The starting design was an 88-residue minibinder that laid two helices, and the loop between them, across a patch of strands and loops on a dehydratase from Alphaproteobacteria.

Target sequence: MSDLPISDLPVAIGDKATFTKTVGESDIYGFAGITGDFAAPHVNEAFMKNSQYGTRVAHGALLVGFMSTASALLATRIIDQRDDLTPMSIGYDRVRFTEAVKIGDTITVNYEIKDLEPERGRTRAALTATNQNGETVGVAEHIMKWLVNP

Starting binder sequence: SNFLINLYKYVKENVTDPKSAKALEALKKVAEKAEGMSAKEAVAAFKEAFKDESYTKEFRSALLTGLVHATKGVSEDLFDELIDFIKR

Predicted complex (target, then binder):
Amino acid sequence: MSDLPISDLPVAIGDKATFTKTVGESDIYGFAGITGDFAAPHVNEAFMKNSQYGTRVAHGALLVGFMSTASALLATRIIDQRDDLTPMSIGYDRVRFTEAVKIGDTITVNYEIKDLEPERGRTRAALTATNQNGETVGVAEHIMKWLVNP
Amino acid sequence: SNFLINLYKYVKENVTDPKSAKALEALKKVAEKAEGMSAKEAVAAFKEAFKDESYTKEFRSALLTGLVHATKGVSEDLFDELIDFIKR
């Protein structure tokens, strides 16, 4: 069965969602436990005391998890109002981590629709993550495919 | 018409600190100068225009965020070059 892309996409350029969370030790160790990534920068405070950061830093990939949450907040607003679509995250382009994230940082992710591809049933979004000091800690592009349910 | 024009438009709309006015004017000038340049030439012009400029945290973040909006079709190598330069 082929995909049946929606001819009239359920979002417009500029539509957005925001996710905010303070990073706790439990986020880092939980992510380490799920992924197996126990590298010293994330879990060894004594080692990181000697680094330019002075303390443990979050996995860059944890931010991608927060980006996924922001995309889900936008998608959920749509599918709470209609049952004919399945939003499918199909990828991230140009993921970059631009500042370290430390325990105690409050991260805000902004997910904003920037391009529509109605013939493919896809939308592209700008993802930005900022900390409590207004510093950008990460950026990415996201691709969502909007599948019509049978 | 080029990514610097789009970057300028984004940053102009997303910067409020008056301390950023000099940097915003410099960005406008290089965006206009880069009209018709290749992406590689435009990146070089940007780096030259900002080699001695300091900018606020707000302006730097607007540049980084604006790259996501402005650099459609710009190669991964040039994108990385811009990121690395802006982060310095």
């Amino acid at each position: 069965m082929s995909d049946l892309p929606i001819s009239d996409l359920p979002v417009a350029i500029g539509d957005k969602a925001t996710f905010t969370k303070t990073v706790g030790e439990s986020d880092i160790y939980g992510f380490a436990g799920i992924t197996g990534d126990f590298a010293a920068p994330h879990v060894n405070e004594a080692f990181m005391k000697n680094s330019q950061y002075g303390t443990r830093v979050a996995h860059g990939a944890l931010l991608v998890g927060f980006m996924s949450t922001a995309s889900a907040l936008l998608a959920t607003r749509i599918i709470d109002q209609r049952d004919d679509l399945t939003p499918m995250s199909i990828g991230y382009d140009r993921v970059r981590f631009t500042e370290a994230v430390k325990i105690g940082d409050t991260i805000t992710v902004n997910y904003e629709i920037k391009d529509l591809e109605p013939e493919r049933g896809r939308t592209r979004a700008a993802l930005t993550a900022t900390n409590q000091n207004g510093e950008t800690v990460g950026v990415a592009e996201h691709i969502m495919k909007w599948l019509v349910n049978p | 018409s080029n990514f610097l024009i789009n970057l300028y438009k984004y940053v102009k709309e997303n910067v409020t600190d008056p301390k950023s006015a000099k940097a915003l004017e410099a960005l406008k000038k290089v965006a206009e100068k880069a009209e018709g340049m290749s992406a590689k030439e435009a990146v070089a012009a940007f780096k030259e225009a900002f080699k001695d400029e300091s900018y606020t945290k707000e302006f730097r973040s607007a540049l980084l965020t604006g790259l996501v909006h402005a650099t459609k079709g710009v190669s991964e190598d040039l994108f990385d070059e811009l990121i690395d330069f802006i982060k310095r």

Every structure and every effect on binding here is a computer prediction, with nothing measured at the bench.

Along the binder's fourth helix, S61 hydrogen-bonded to target G134 and T136, while L64, T65, V68 and H69 covered a stretch of small target side chains. K57 and R60 paired with target E135 and E99. The loop hydrogen-bonded to target R94, and the fifth helix met target R94, R96 and T98. Each variant below made one or more swaps in the baseline, meaning the best binder up to that point.

The first variant swapped L to Q at position 64, where the leucine rested against target T98 and T136. Following this swap, the binder was predicted to bind less tightly. It could no longer be placed reliably on the target, perhaps because a polar amide is a poor substitute for leucine against the threonines' methyl groups.

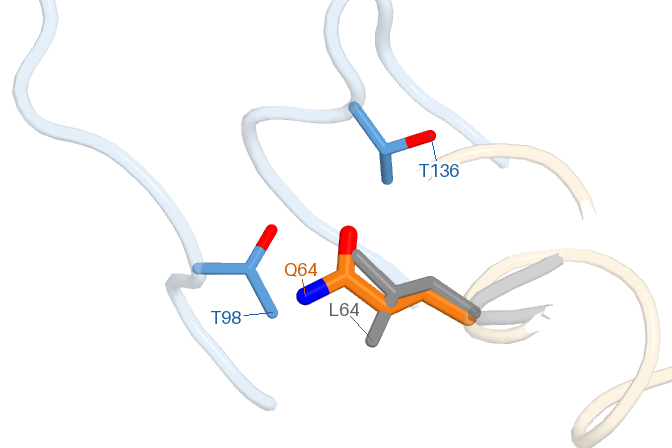
The L to Q swap at position 64, with the old side chain in gray, the new one in orange, and target T98 and T136 in blue. Dashes in these pictures mark polar contacts in a single prediction; the text follows the consensus of the predictions, so the two can differ.

Next came F to E at position 79, whose ring lay against target R94 and R96. Here the prediction was much looser binding, with no trustworthy bound structure. Glutamate might seem a natural partner for arginines, but their long stems and flat ends also make good surfaces for a ring, and that packing probably mattered more.

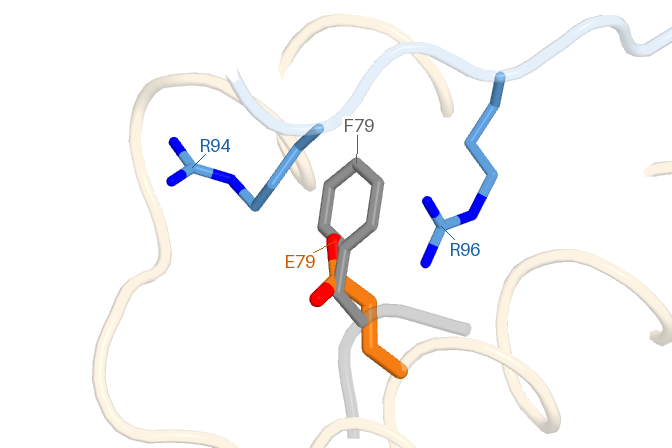
The F to E swap at position 79, beside target R94 and R96.

Another variant replaced the same ring beside the target arginines, swapping F to K at position 79. This was expected to leave the binder holding on far less tightly. Its placement was again uncertain. Lysine plausibly gave up the ring's packing while bringing positive charge to an already positive patch.

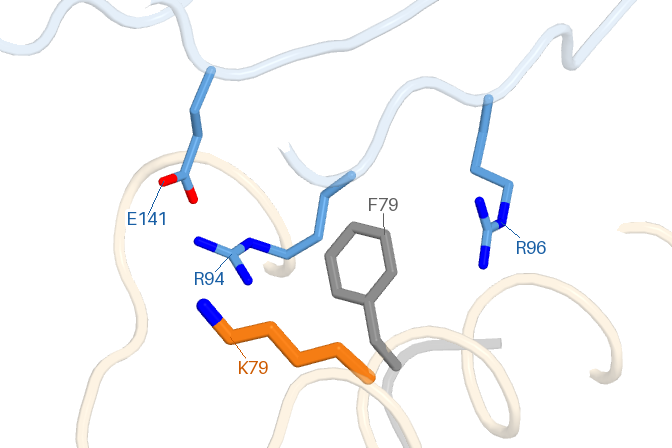
The F to K swap at position 79, with target R94, R96 and E141.

V to E at position 68 changed a valine that nestled against target A126 and V139 and hydrogen-bonded through its backbone to target K114. The computed takeaway was that binding deteriorated sharply. No dependable arrangement emerged, but burying a charge against two small hydrophobic residues would likely be costly.

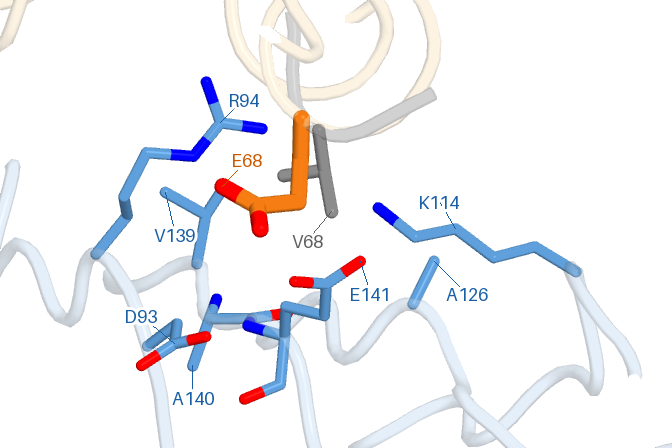
The V to E swap at position 68, with target residues including K114, A126, V139 and E141.

Next door, H to Y at position 69 replaced a histidine that touched target A126. The predicted grip tightened, and this variant became the baseline. The tyrosine leaned against target K114, and the binder shifted, bringing its Y10 against that lysine too and its K57 to target N133 and G134. Some contacts went, including the salt bridge from binder R60 to target E99. The larger ring may have offered a better seat, though its contribution is hard to separate from the shift.

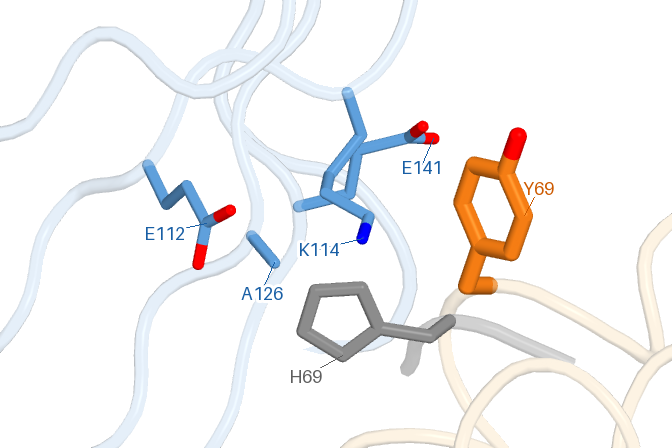
The H to Y swap at position 69, with target E112, K114, A126 and E141.

With Y69 in place, T to Q at position 65 changed a threonine that now hydrogen-bonded to target T128. The result was a predicted gain in affinity, and the swap was kept. Glutamine lay across target T128 and T136 and hydrogen-bonded to the latter, suggesting that its extra reach helped. The binder shifted again: its S61 gained hydrogen bonds to target G134 and T136, its K57 returned to target E135, and its Y10 left target K114.

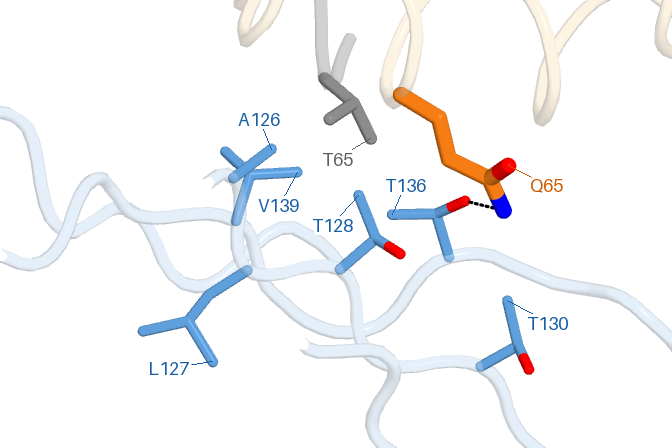
The T to Q swap at position 65, with target residues including T128, T130 and T136.

The next variant combined Y to F at position 69, E to A at 76, F to K at 79 and I to E at 83. In the baseline, Y69 hydrogen-bonded to target E112 and touched target A126, E76 paired with target R96, F79 lay against both target arginines, and I83 touched target T98. Following these swaps, the binder was expected to bind far less tightly.

In the shifted complex, F69 found other packing but had no hydroxyl to bond with, A76 made no lasting contact, and K79 sat near the like charge of target R94. E83 formed a salt bridge with target R96, while binder L64 lost its packing. K79 is a reasonable suspect, given its earlier showing alone, but the blame cannot be divided here.

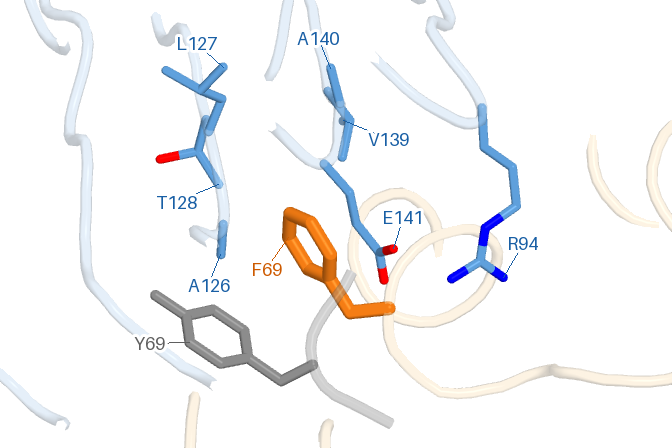
The Y to F swap at position 69, with target residues including A126, T128, V139 and E141.

Another combination swapped T to S at position 71, E to D at 76, F to Y at 79 and K to R at 87. Beforehand, T71 hydrogen-bonded to target R94, E76 paired with target R96, F79 covered both those arginines, and K87 touched target T98. For this set, the prediction was tighter binding, and all four swaps joined the baseline.

S71, Y79 and R87 kept their predecessors' contacts, while D76 moved its salt bridge to target R94. A salt bridge from binder K72 to target D115 disappeared. These conservative swaps may have refined the fit around the arginines, but none can be credited individually.

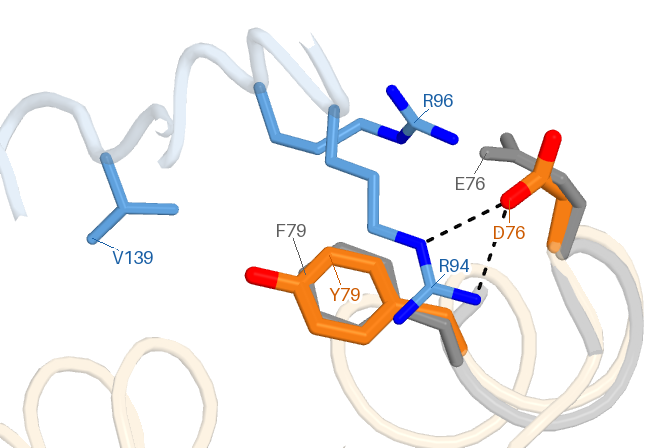
The F to Y swap at position 79 and E to D at 76, with target R94, R96 and V139.

L to R at position 64 revisited the leucine lying against target T98 and T136. As modelled, this left the binder binding less tightly. Arginine kept those neighbors, formed a salt bridge with target E99 and hydrogen-bonded to the backbone of target T136. However, binder Y69 lost touch with target K114, and binder R87 with target T98. The new polar contacts apparently did not repay the cost of fitting a long, charged side chain here.

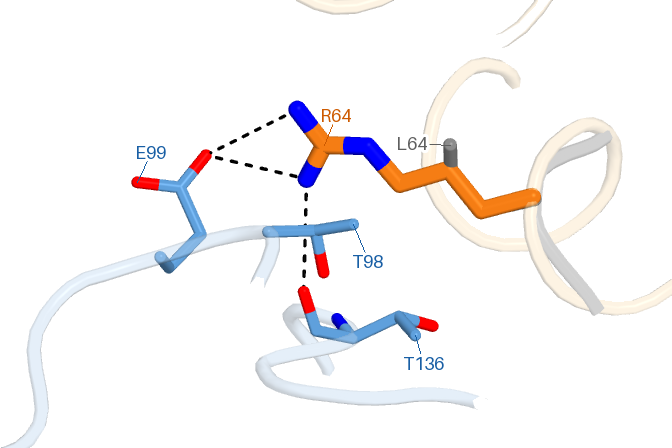
The L to R swap at position 64, with target T98, E99 and T136.

L to F at position 64 offered the same two target threonines a ring instead. The takeaway was that predicted binding held about steady, so leucine stayed. Phenylalanine touched both, although binder R87 lost contact with target T98. Hydrophobic character seemed to matter more here than exact shape.

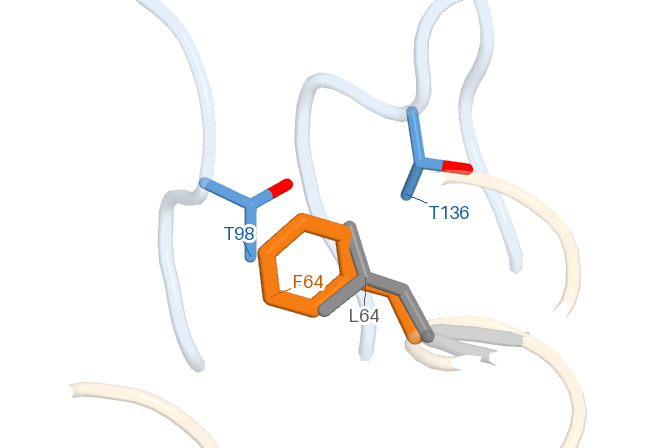
The L to F swap at position 64, beside target T98 and T136.

Then came S to P at position 61, L to M at 64, S to V at 71 and I to P at 83. S61 had hydrogen-bonded to target G134 and T136, and S71 to target R94. L64 had touched target T98 and T136, and I83 now rested against target R96. The modelled grip loosened greatly, leaving no reliable picture of the complex. Prolines can disrupt helices, and both serine hydroxyls were gone, so several causes are plausible.

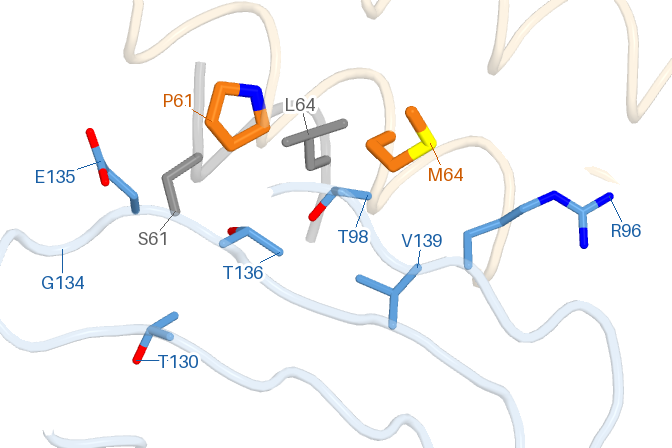
The S to P swap at position 61 and L to M at 64, with target residues including T98, G134 and T136.

Y to W at position 79 enlarged the ring lying against target R94 and R96. There was essentially no change in computed affinity, and tyrosine stayed. Tryptophan covered both arginines and reached target V139, but binder S71 lost its backbone hydrogen bond to target R94, and binder Y69 left target K114. The site appeared to accept different aromatic rings without rewarding extra bulk.

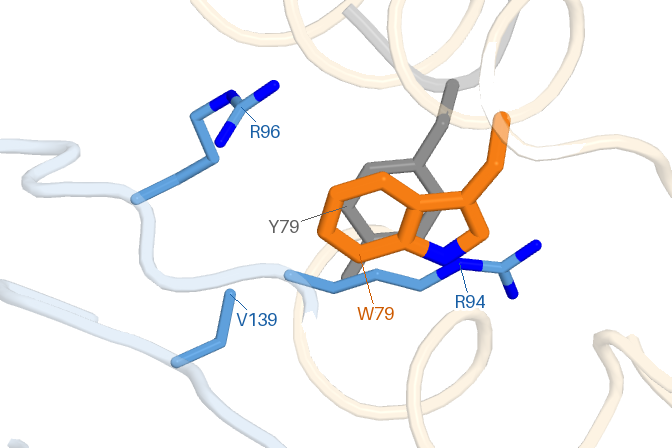
The Y to W swap at position 79, with target R94, R96 and V139.

R to Y at position 87 replaced an arginine resting against target T98. Following this swap, weaker binding was predicted. Tyrosine touched target T98 and E99 and hydrogen-bonded to the backbone of the former. Meanwhile, binder S61 lost its bond to the backbone of target T136, which may have outweighed the local gains.

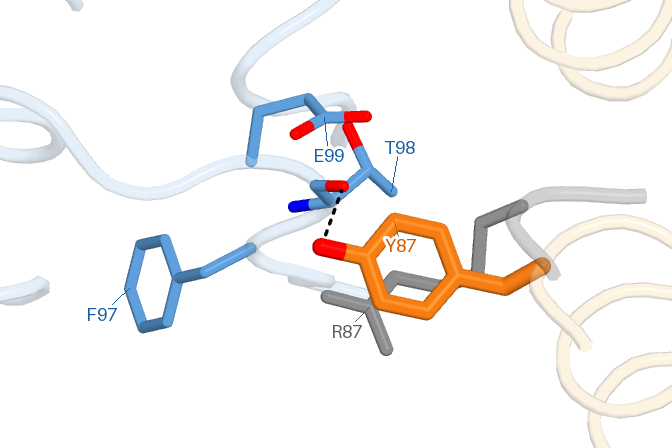
The R to Y swap at position 87, with target F97, T98 and E99.

R to Q at position 60 changed an arginine that by now only grazed target E99. This variant was predicted to bind much like the baseline and was not kept. Glutamine found no consistent partner, suggesting that the position contributed little. Binder S61 lost its backbone bond to target T136, and binder L64 its contact with target T98, without evident cost.

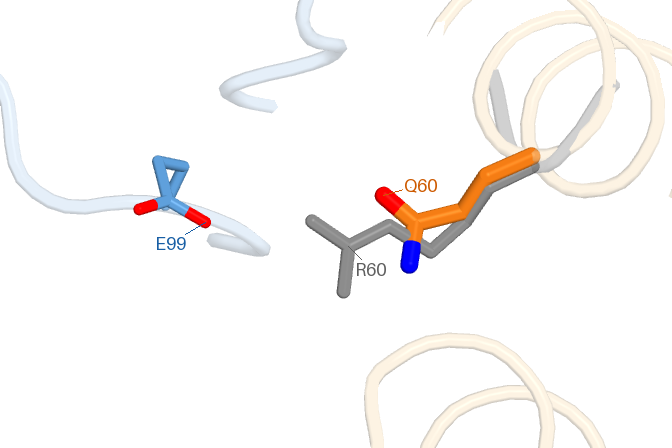
The R to Q swap at position 60, beside target E99.

L to E at position 64 put an acid where leucine met target T98 and T136. This was expected to leave the binder binding far less tightly. Glutamate still touched both threonines, and binder Y69 lost contact with target K114, so the contacts hardly explain the size of the drop. The cost of partly shielding a charge from water is one possibility.

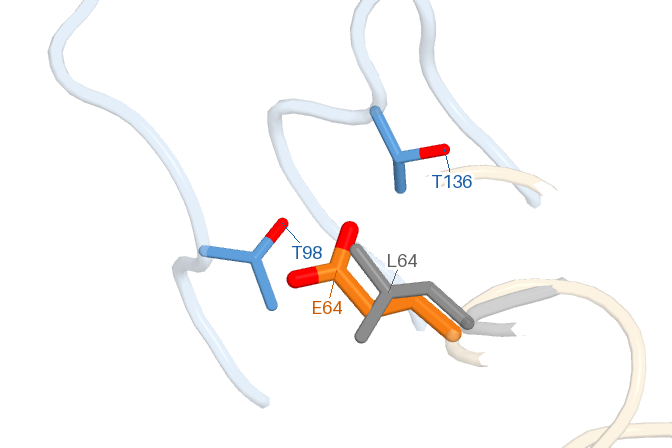
The L to E swap at position 64, beside target T98 and T136.

S to T at position 61 added a methyl group to a serine that hydrogen-bonded to the backbone of target G134 and to both the backbone and side chain of target T136. The takeaway was a steep deterioration in predicted binding. Threonine kept only the side-chain bond to target T136. Binder Q65 switched its hydrogen bond from target T136 to T128, and binder Y69 lost its packing against target E112. There was probably too little room for a branched residue so near the target's backbone.

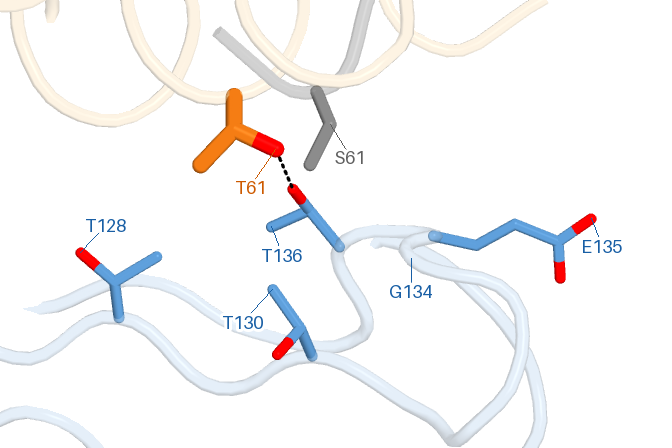
The S to T swap at position 61, with target residues including T128, G134 and T136.

Y to D at position 79 exchanged the ring against target R94 and R96 for a short acid. The predicted grip loosened drastically, and the binder's position became uncertain. As with glutamate, an opposite charge seemed unable to replace an aromatic face.

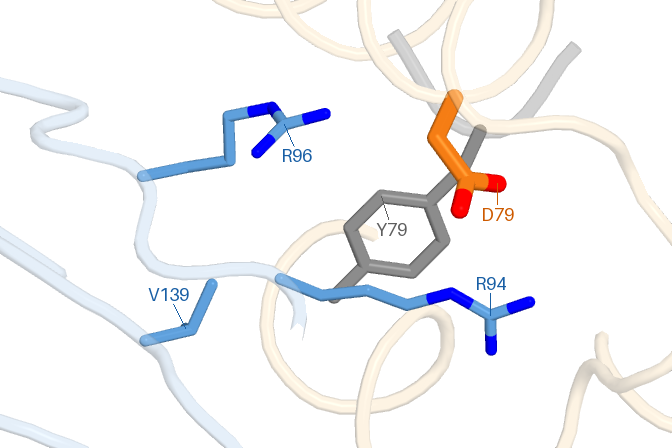
The Y to D swap at position 79, with target R94, R96 and V139.

S to D at position 61 again changed the serine bonded to target G134 and T136. This came out as a loss in computed affinity. Aspartate still hydrogen-bonded to target T136, but lost target G134 and pressed against target E135, while binder L64 slipped off target T98. Its greater size and its acidic neighbor probably made it a poorer fit than serine.

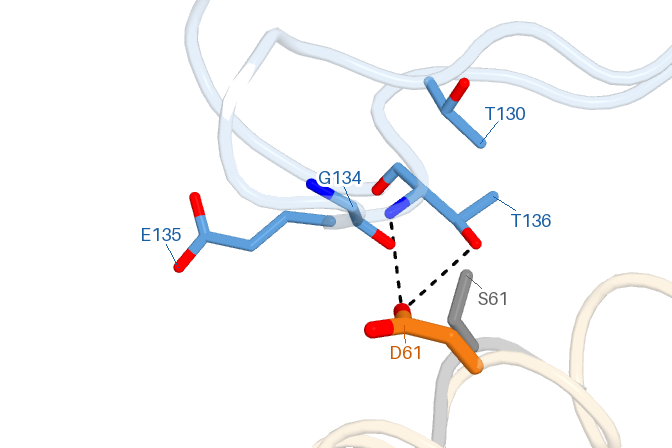
The S to D swap at position 61, with target T130, G134, E135 and T136.

The best design overall carried T to Q at position 65, H to Y at 69, T to S at 71, E to D at 76, F to Y at 79 and K to R at 87. It was predicted to bind far better than the start, with a confidently modelled interface.

Final binder sequence: SNFLINLYKYVKENVTDPKSAKALEALKKVAEKAEGMSAKEAVAAFKEAFKDESYTKEFRSALLQGLVYASKGVSDDLYDELIDFIRR

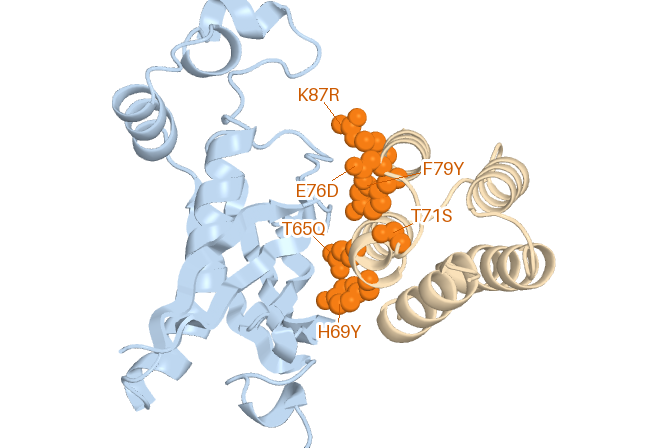
The whole final complex, with the target in pale blue, the binder in pale orange and the side chains that differ from the start as orange spheres.

For this target, the predictions favor a small serine at binder position 61, bonding to target G134 and T136, and a hydrophobic leucine or phenylalanine at 64, against target T98 and T136. Further along, they favor glutamine at 65 to span target T128 and T136, valine over an acid at 68 against target A126 and V139, and tyrosine at 69 beside target E112 and K114.

Against target R94 and R96, they favor an aromatic ring at binder position 79, with polar partners around it, supplied in the final design by S71, the backbone of V74, D76 and D80. Arginine fared better than tyrosine at binder position 87, while 60 seemed to matter little. The predictions argue against charge at 64, 68 or 79, glutamine at 64, larger residues at 61 and, more tentatively, prolines in the contacting helices. They also suggest that a new salt bridge or hydrogen bond is a poor bargain when it disturbs the packing and bonds already in place.